# Designing a minibinder against a Parasutterella transcriptional regulator

The surface our binder covers on this Parasutterella transcriptional regulator is mostly helical: a hydrophobic strip around a tryptophan, with glutamates along one edge and arginines toward the other end. The binder is a helical miniprotein of 85 residues.

Target sequence: MRNIKTKRYVKIAMKLKHYFEKHPEISQKHLAEQLGVTPEFVSMLVTGKRTGSIEKCILIEELTNGEVTVEDLRPQNSWNKMRNNLLRRMINQ

Starting binder: MKALQSVRALREVVREEGLPPSDVLIVLHLIKRQLAKNGALSEEDARLFEIAMSIVRRHIREGRPSGLDAVDEVIEKLEEIEAAQ

Predicted complex (target, then binder):
């Protein structure tokens, strides 16, 4: 948890692989059906061979109840900074 | 209406930077998620965010390049809903 981490391995999609290990009742084929893609596409997400579209990443986050986030699937993004700036502008104090 | 507040705030950035609809979509998702995490997202707010994101998804499906056009359509829709309340 507080161990030495290697940032370069975030894109390996360890969270998605871990999700399937943690939930043996859920198959890659089942997730592929919910996403409207092939099982091969999901396999490539799990192994890090592909990065899903933003829309697919959001849907995965929703389907996994937040256990796999858009940040897990697309680790290098600036949208969190934009979100934080906008929340501050909305007088979210 | 936190969704309307969010889209209005986002419009300024989208206009200035010329952002595409996909950037609008992800930022709205992240704002909604943070509000929910903070306990600050009512059921009605969640529904309004979903309406907003549905409109933006349609712009993406149609291949429309302008996030500003998507945001303006969202604002118009949410203002109609607000006025009906």
């Amino acid at each position: 948890m507080r161990n030495i981490k290697t940032k370069r391995y975030v894109k390996i999609a360890m969270k998605l692989k871990h999700y399937f290990e943690k939930h043996p009742e859920i198959s890659q084929k089942h997730l592929a059906e919910q996403l409207g893609v092939t099982p091969e596409f999901v396999s490539m997400l799990v192994t890090g061979k592909r990065t899903g579209s933003i829309e697919k990443c959001i849907l995965i986050e929703e389907l996994t109840n937040g256990e796999v986030t858009v940040e897990d699937l697309r680790p290098q993004n600036s949208w969190n900074k934009m979100r934080n700036n906008l929340l501050r502008r909305m007088i979210n104090q | 209406m936190k969704a309307l507040q969010s889209v209005r705030a986002l419009r300024e950035v989208v206009r200035e930077e010329g952002l595409p609809p996909s950037d609008v979509l992800i930022v709205l998702h992240l704002i909604k998620r943070q509000l929910a995490k903070n306990g600050a997202l009512s059921e009605e707010d969640a529904r309004l965010f979903e309406i907003a994101m549905s409109i933006v998804r349609r712009h993406i499906r149609e291949g429309r390049p302008s996030g500003l056009d998507a945001v303006d359509e969202v604002i118009e829709k949410l203002e109609e809903i607000e006025a009906a309340q």

Every structure here is computed, and every change in binding is a model's judgment of the interface, not a measurement. Each mutant carries three binder substitutions and is compared with the incumbent, the best design so far, so no substitution is tested alone.

1. What happens if we change valine 13 to methionine, leucine 25 to methionine and arginine 33 to lysine? The mutant is predicted to bind worse. Binder Met13 reaches more of the target, and Lys33 keeps the salt bridges to target Glu61 and Glu71. However, binder Ile26 loses target Ile58, and binder Val27 loses target Trp79, which may outweigh the gains.

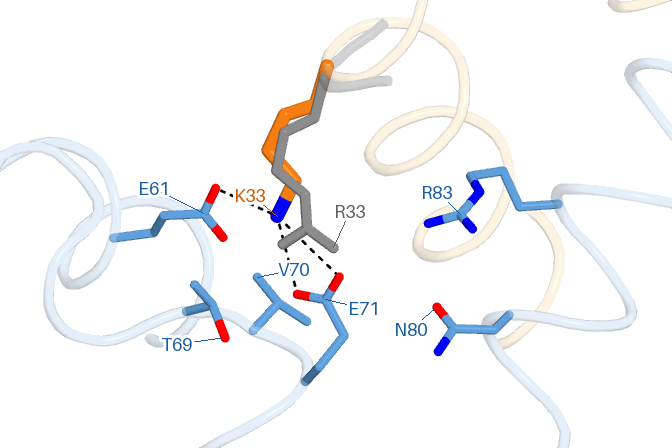
Arginine 33 to lysine near target Glu61 and Glu71, with old side chains gray, new ones orange and target residues blue. These views use one predicted model apiece and draw its polar contacts as dashes; the description keeps to bonds found in a majority of the models.

2. How about isoleucine 26 to leucine, leucine 30 to histidine and arginine 57 to leucine? This ranks worse. Binder Ile26 and Leu30 both lay against target Trp79; neither replacement holds a steady contact, and the binder shifts. Shape may matter here, since leucine differs from isoleucine only in its branching.

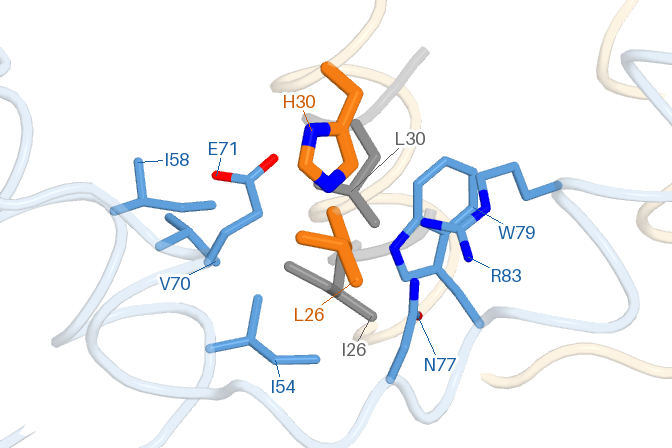
Leucine 30 to histidine and isoleucine 26 to leucine, with target Ile54, Val70 and Trp79.

3. Is there room for leucine 10 to methionine, valine 27 to phenylalanine and leucine 30 to tryptophan? Binding is predicted to be far worse. No reliable complex emerges, so we can only suspect that the larger rings crowd target Trp79, where the original valine and leucine fitted.

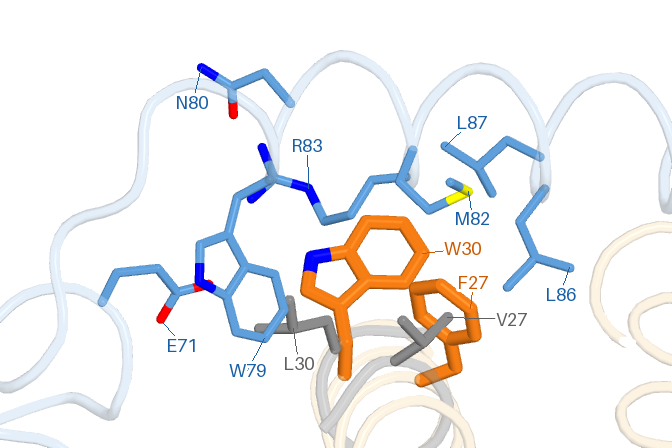
Leucine 30 to tryptophan and valine 27 to phenylalanine, with target Trp79, Met82 and Arg83.

4. What of isoleucine 26 to valine, isoleucine 31 to proline and arginine 57 to tryptophan? The set is predicted to be very damaging. The shorter Val26 misses target Ile58, the binder moves, and its Val27 and Leu30 leave target Trp79. Proline, lacking a backbone hydrogen-bond donor, may also distort the second helix.

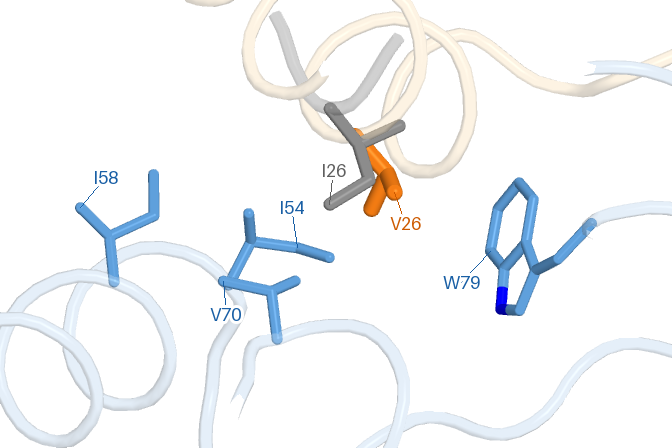
Isoleucine 26 to valine, with target Ile54, Ile58, Val70 and Trp79.

5. Suppose we take isoleucine 26 to methionine, leucine 30 to alanine and arginine 33 to isoleucine? We expect sharply reduced affinity. The binder cannot be placed with confidence. Alanine offers little to cover target Trp79, and isoleucine cannot pair with target Glu61 and Glu71; either could contribute.

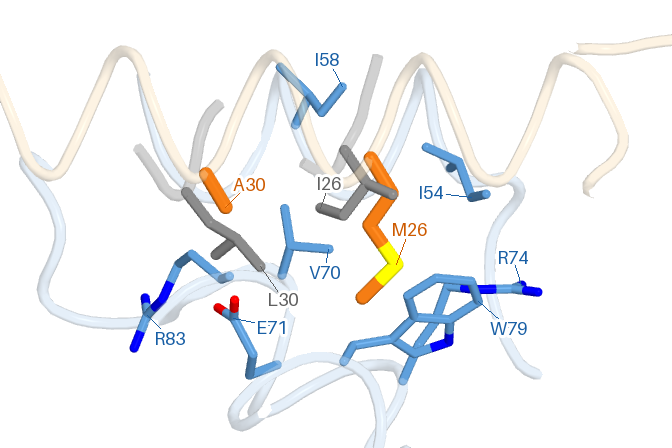
Isoleucine 26 to methionine and leucine 30 to alanine, with target Val70, Trp79 and Arg83.

6. Where do leucine 10 to valine, valine 13 to isoleucine and aspartate 23 to isoleucine lead? To a mutant that ranks worse. Binder Val10 falls short of target Leu86, while Ile13 touches that leucine but gives up target Met82. Ile23 finds no steady partner, so the hydrophobic strip seems less well covered.

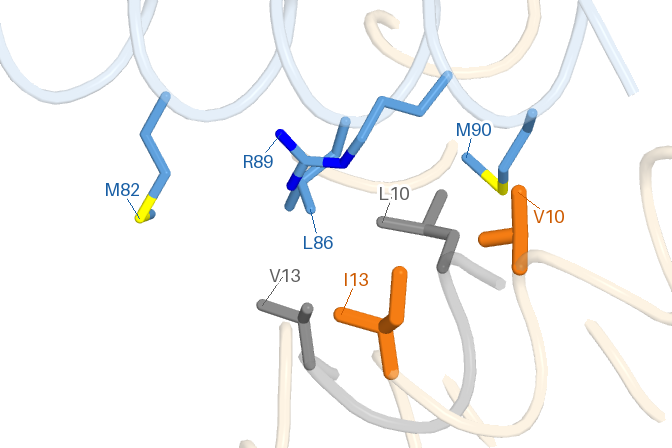
Valine 13 to isoleucine and leucine 10 to valine, with target Met82 and Leu86.

7. And glutamate 12 to glutamine, methionine 53 to lysine and arginine 57 to lysine? These are predicted to be advantageous, and the mutant becomes the incumbent. Binder Met53 had no lasting contact, whereas Lys53 forms a salt bridge with target Glu62. Lys57 settles against target Glu55, and Gln12 grazes target Arg89. The new charge pair is a plausible source of the gain.

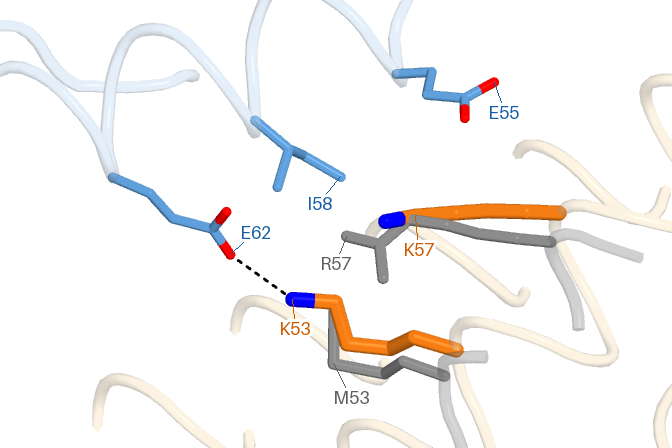
Arginine 57 to lysine and methionine 53 to lysine, with target Glu55, Ile58 and Glu62.

8. How does this incumbent take glutamine 5 to valine, valine 13 to arginine and arginine 33 to lysine? It is predicted to bind worse. Binder Val5 only brushes target Met90, against which the glutamine rested, and Arg13 puts a charge beside hydrophobic target Met82. Lys33 again keeps both salt bridges, yet binder Ile26 again loses target Ile58.

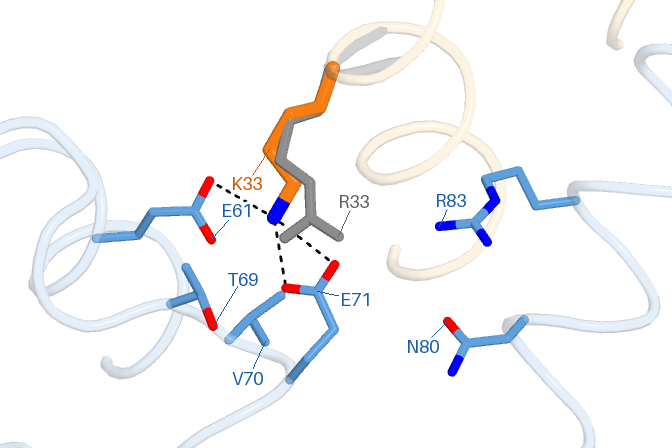
Arginine 33 to lysine, with target Glu61, Glu71 and Arg83.

9. What follows from glutamine 12 to glutamate, leucine 25 to phenylalanine and leucine 35 to valine? A far worse ranking. Binder Phe25 spreads from target Ile58 onto Ile54 and Glu55, but the shorter Val35 loses target Leu87. The binder's first helix also drops contacts with target Met82, Leu86 and Met90, so one end may gain at the other's expense.

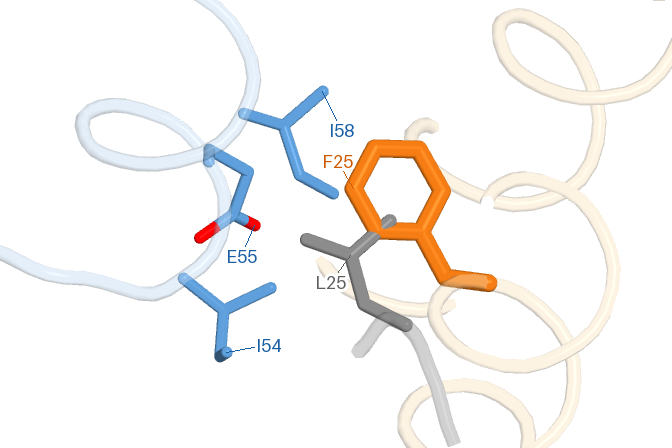
Leucine 25 to phenylalanine, with target Ile54, Glu55 and Ile58.

10. Can the second helix accept serine 22 to tryptophan, aspartate 23 to tyrosine and isoleucine 26 to methionine? Affinity is expected to fall steeply. Binder Trp22 meets target Ile54, but Tyr23 trades the aspartate's hydrogen bond to target Trp79 for contact with Met82. Binder Met26 abandons target Ile58 and Val70, suggesting that it cannot fill the site as isoleucine does.

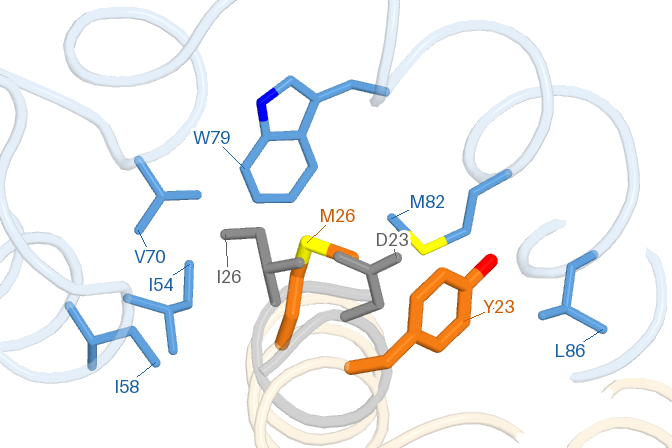
Isoleucine 26 to methionine and aspartate 23 to tyrosine, with target Val70, Trp79 and Met82.

11. What do leucine 10 to tyrosine, glutamate 50 to aspartate and lysine 57 to histidine bring? Worse predicted binding. Binder Tyr10 retains target Leu86, Asp50 escapes a like-charge approach to target Glu62, and His57 hydrogen-bonds to target Glu55. These contacts do not explain the decline, though binder Val13 and Leu19 both slip off target Met82.

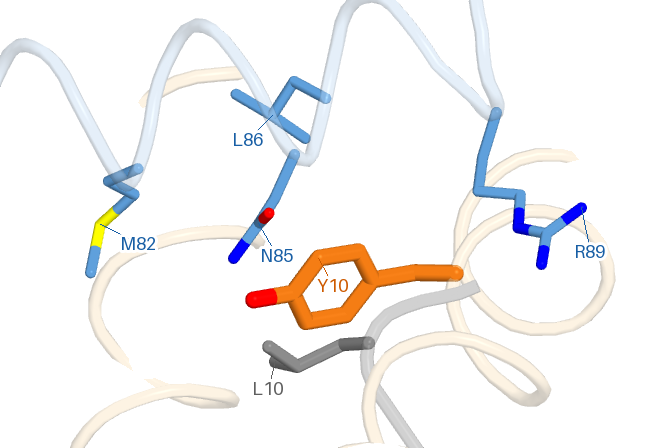
Leucine 10 to tyrosine, with target Met82, Leu86 and Arg89.

12. Now, aspartate 23 to serine, leucine 30 to histidine and glutamine 34 to lysine? The mutant ranks far worse. Binder His30 hydrogen-bonds to target Glu71 and still touches Trp79, but loses the leucine's contact with Asn80 and Arg83. Binder Ser23 forfeits the hydrogen bond to target Trp79. A polar ring may be a poor cover for this patch.

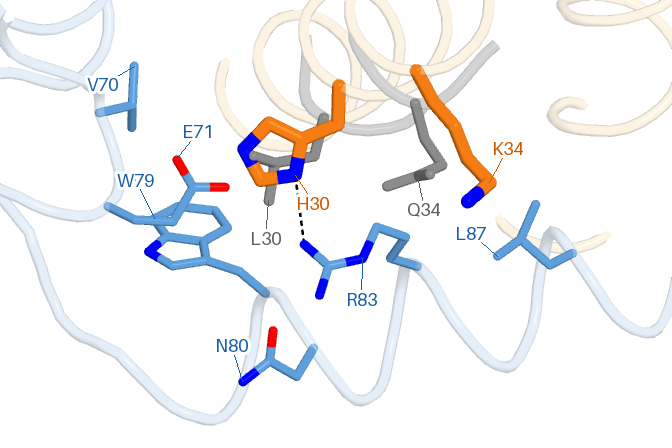
Leucine 30 to histidine and glutamine 34 to lysine, with target Glu71, Trp79 and Leu87.

13. How would leucine 10 to valine, histidine 29 to lysine and leucine 30 to tryptophan fare? They are predicted to be severely damaging. Binder Trp30 extends to target Leu86 and Leu87, but the whole binder shifts. Its Lys29 pairs with target Glu55, replacing the histidine's hold on Ile58 and Glu61. The new contacts appear to cost the original fit.

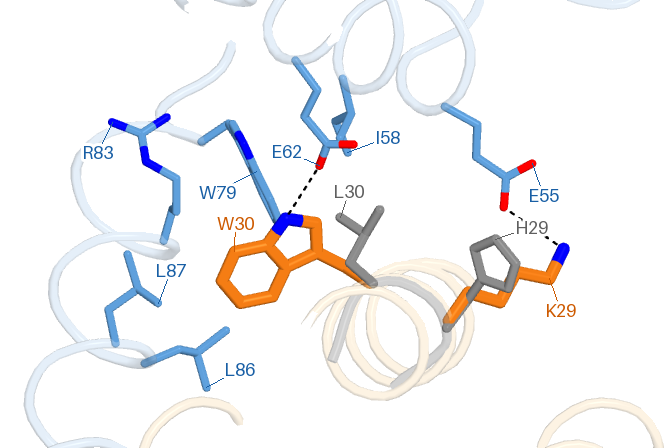
Leucine 30 to tryptophan and histidine 29 to lysine near target Glu55 and Trp79, with the old binder laid onto the new pose.

14. What about valine 13 to methionine, aspartate 23 to methionine and glutamine 34 to histidine? These are expected to enhance affinity, and all are carried forward. Binder Met13 extends beyond target Met82 to Asn85, Leu86 and Arg89. Met23 exchanges a hydrogen bond for packing against target Trp79 and Met82, and His34 adds target Arg83 to Leu87. Flexible methionines plausibly suit this strip, but Met13 made the same contacts in the first mutant, so its companions evidently matter.

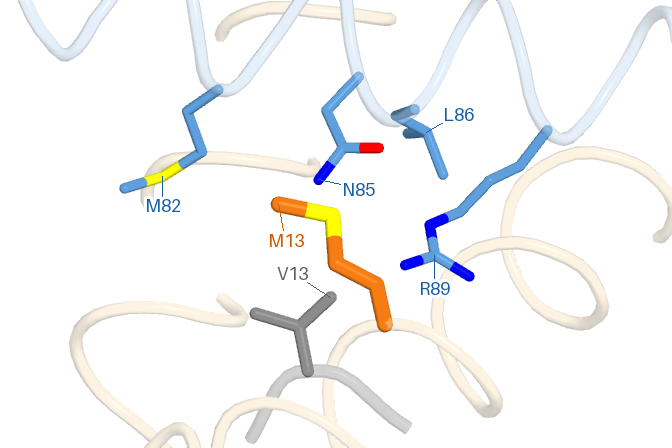
Valine 13 to methionine, with target Met82, Asn85, Leu86 and Arg89.

15. Do glutamate 16 to aspartate, histidine 34 to phenylalanine and lysine 53 to arginine change anything? The mutant is predicted to bind worse. The binder keeps its salt bridges to target Arg89 and Glu62, and its Phe34 touches target Arg83 and Leu87 as histidine did. The contacts leave this result unexplained.

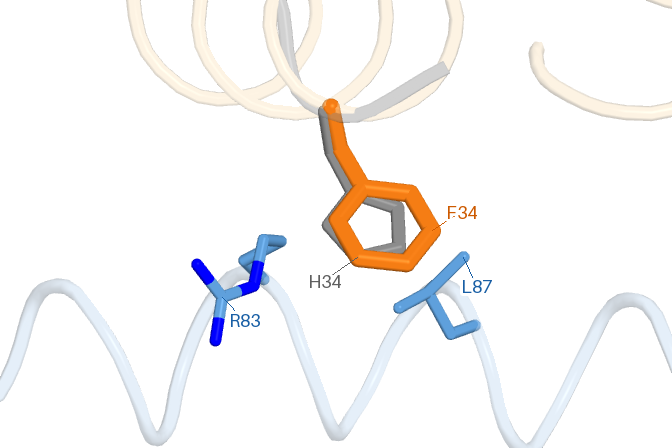
Histidine 34 to phenylalanine, with target Arg83 and Leu87.

16. What comes of serine 6 to alanine, leucine 10 to lysine and leucine 30 to methionine? A large predicted loss of affinity. Binder Met30 keeps target Trp79 but swaps Arg83 for Met82. Binder Lys10 brings a charge against target Leu86, which may loosen the first helix: both Gln5 and Ala6 lose target Met90.

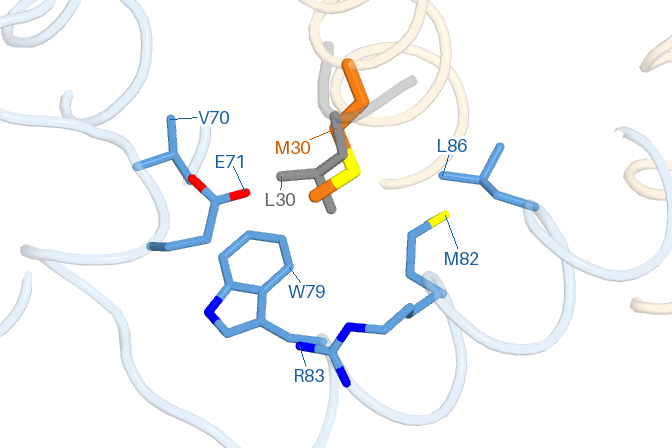
Leucine 30 to methionine, with target Trp79, Met82 and Arg83.

17. And if serine 6 to alanine comes with serine 22 to aspartate and isoleucine 31 to threonine? This ranks better and becomes the incumbent. Binder Ala6 now stays on target Met90, and Asp22 rests against target Ile54, which serine only skimmed. Thr31 keeps target Leu86 but relinquishes Leu87 and Met90. The contacts give no clear reason for the gain, though alanine generally favors helices.

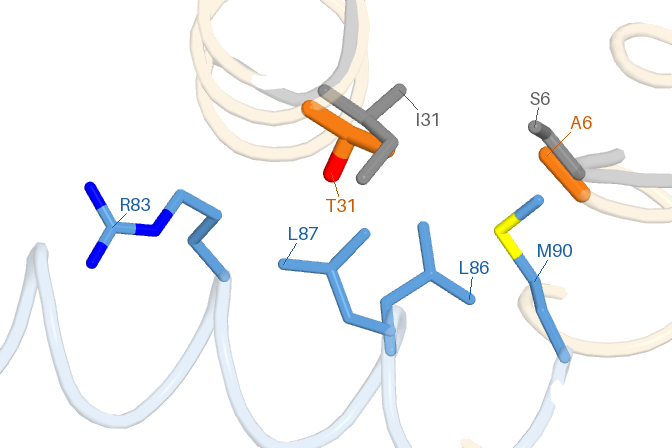
Isoleucine 31 to threonine and serine 6 to alanine, with target Leu86, Leu87 and Met90.

18. What should we expect from histidine 29 to isoleucine, leucine 30 to lysine and glutamate 50 to arginine? Far worse predicted binding, with no trustworthy placement of the binder. Isoleucine cannot reproduce the histidine's hydrogen bond to target Glu61, and lysine would put a charge by target Trp79 and Arg83. These are likely liabilities, but we cannot separate them.

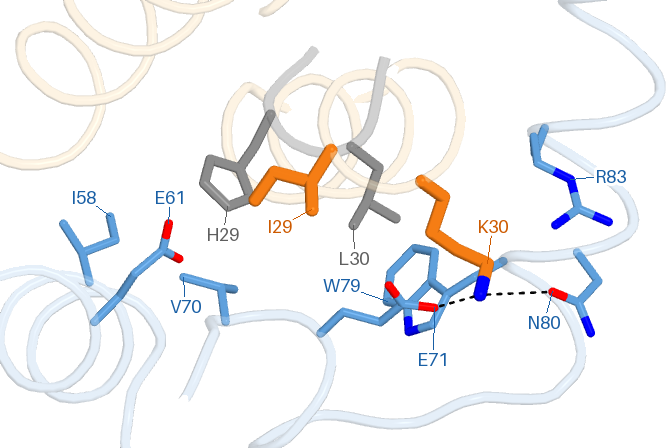
Leucine 30 to lysine and histidine 29 to isoleucine, with target Glu61, Trp79 and Arg83.

19. How do lysine 2 to arginine, arginine 8 to phenylalanine and glutamate 17 to aspartate compare? They are predicted to be tolerated, ranking about level, and the incumbent stays. Binder positions 2 and 8 hardly touched the target. The shorter Asp17 loses a hydrogen bond to target Asn85, apparently at little net cost.

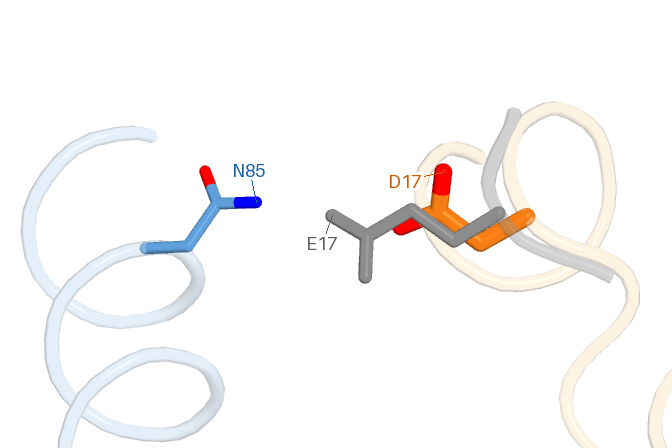
Glutamate 17 to aspartate, with target Asn85.

The best design is mutant 17, which also carries the substitutions of mutants 7 and 14. Its interface is modelled with confidence, and it is predicted to bind far better than the starting binder.

Final binder: MKALQAVRALRQMVREEGLPPDMVLIVLHLTKRHLAKNGALSEEDARLFEIAKSIVKRHIREGRPSGLDAVDEVIEKLEEIEAAQ

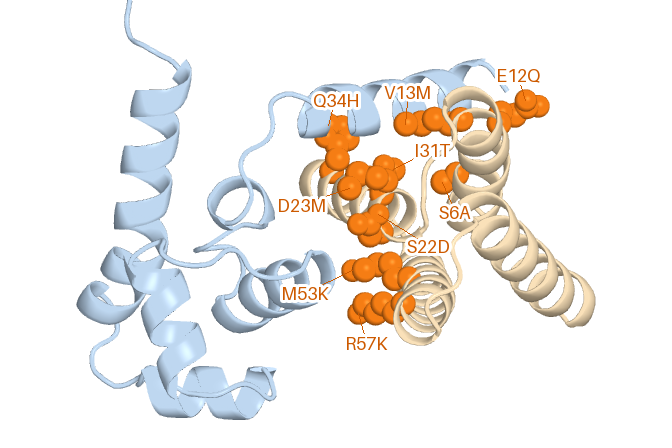
The final complex, with the target pale blue, the binder pale orange and side chains that differ from the start as orange spheres.

So what does this target want? At the center, the predictions favor binder Ile26 and Leu30, aliphatic side chains fitted around target Trp79, with Leu10 against target Leu86. Every mutant altering one of these ranks worse, although always alongside other substitutions. Around them, the favored design places Met13 and Met23 over target Met82, Ala6 against target Met90, and His34 and Leu35 against target Leu87.

Along the acidic edge, the predictions favor hydrogen bonding and positive charge: binder His29 with target Glu61, Arg33 with target Glu61 and Glu71, and Lys53 with target Glu62. At the other end, binder Glu16 pairs with target Arg89. They disfavor bulky rings or polar groups at binder position 30, charges on the hydrophobic strip, proline within the second helix, and extra contacts that come with moving the binder off its original seat.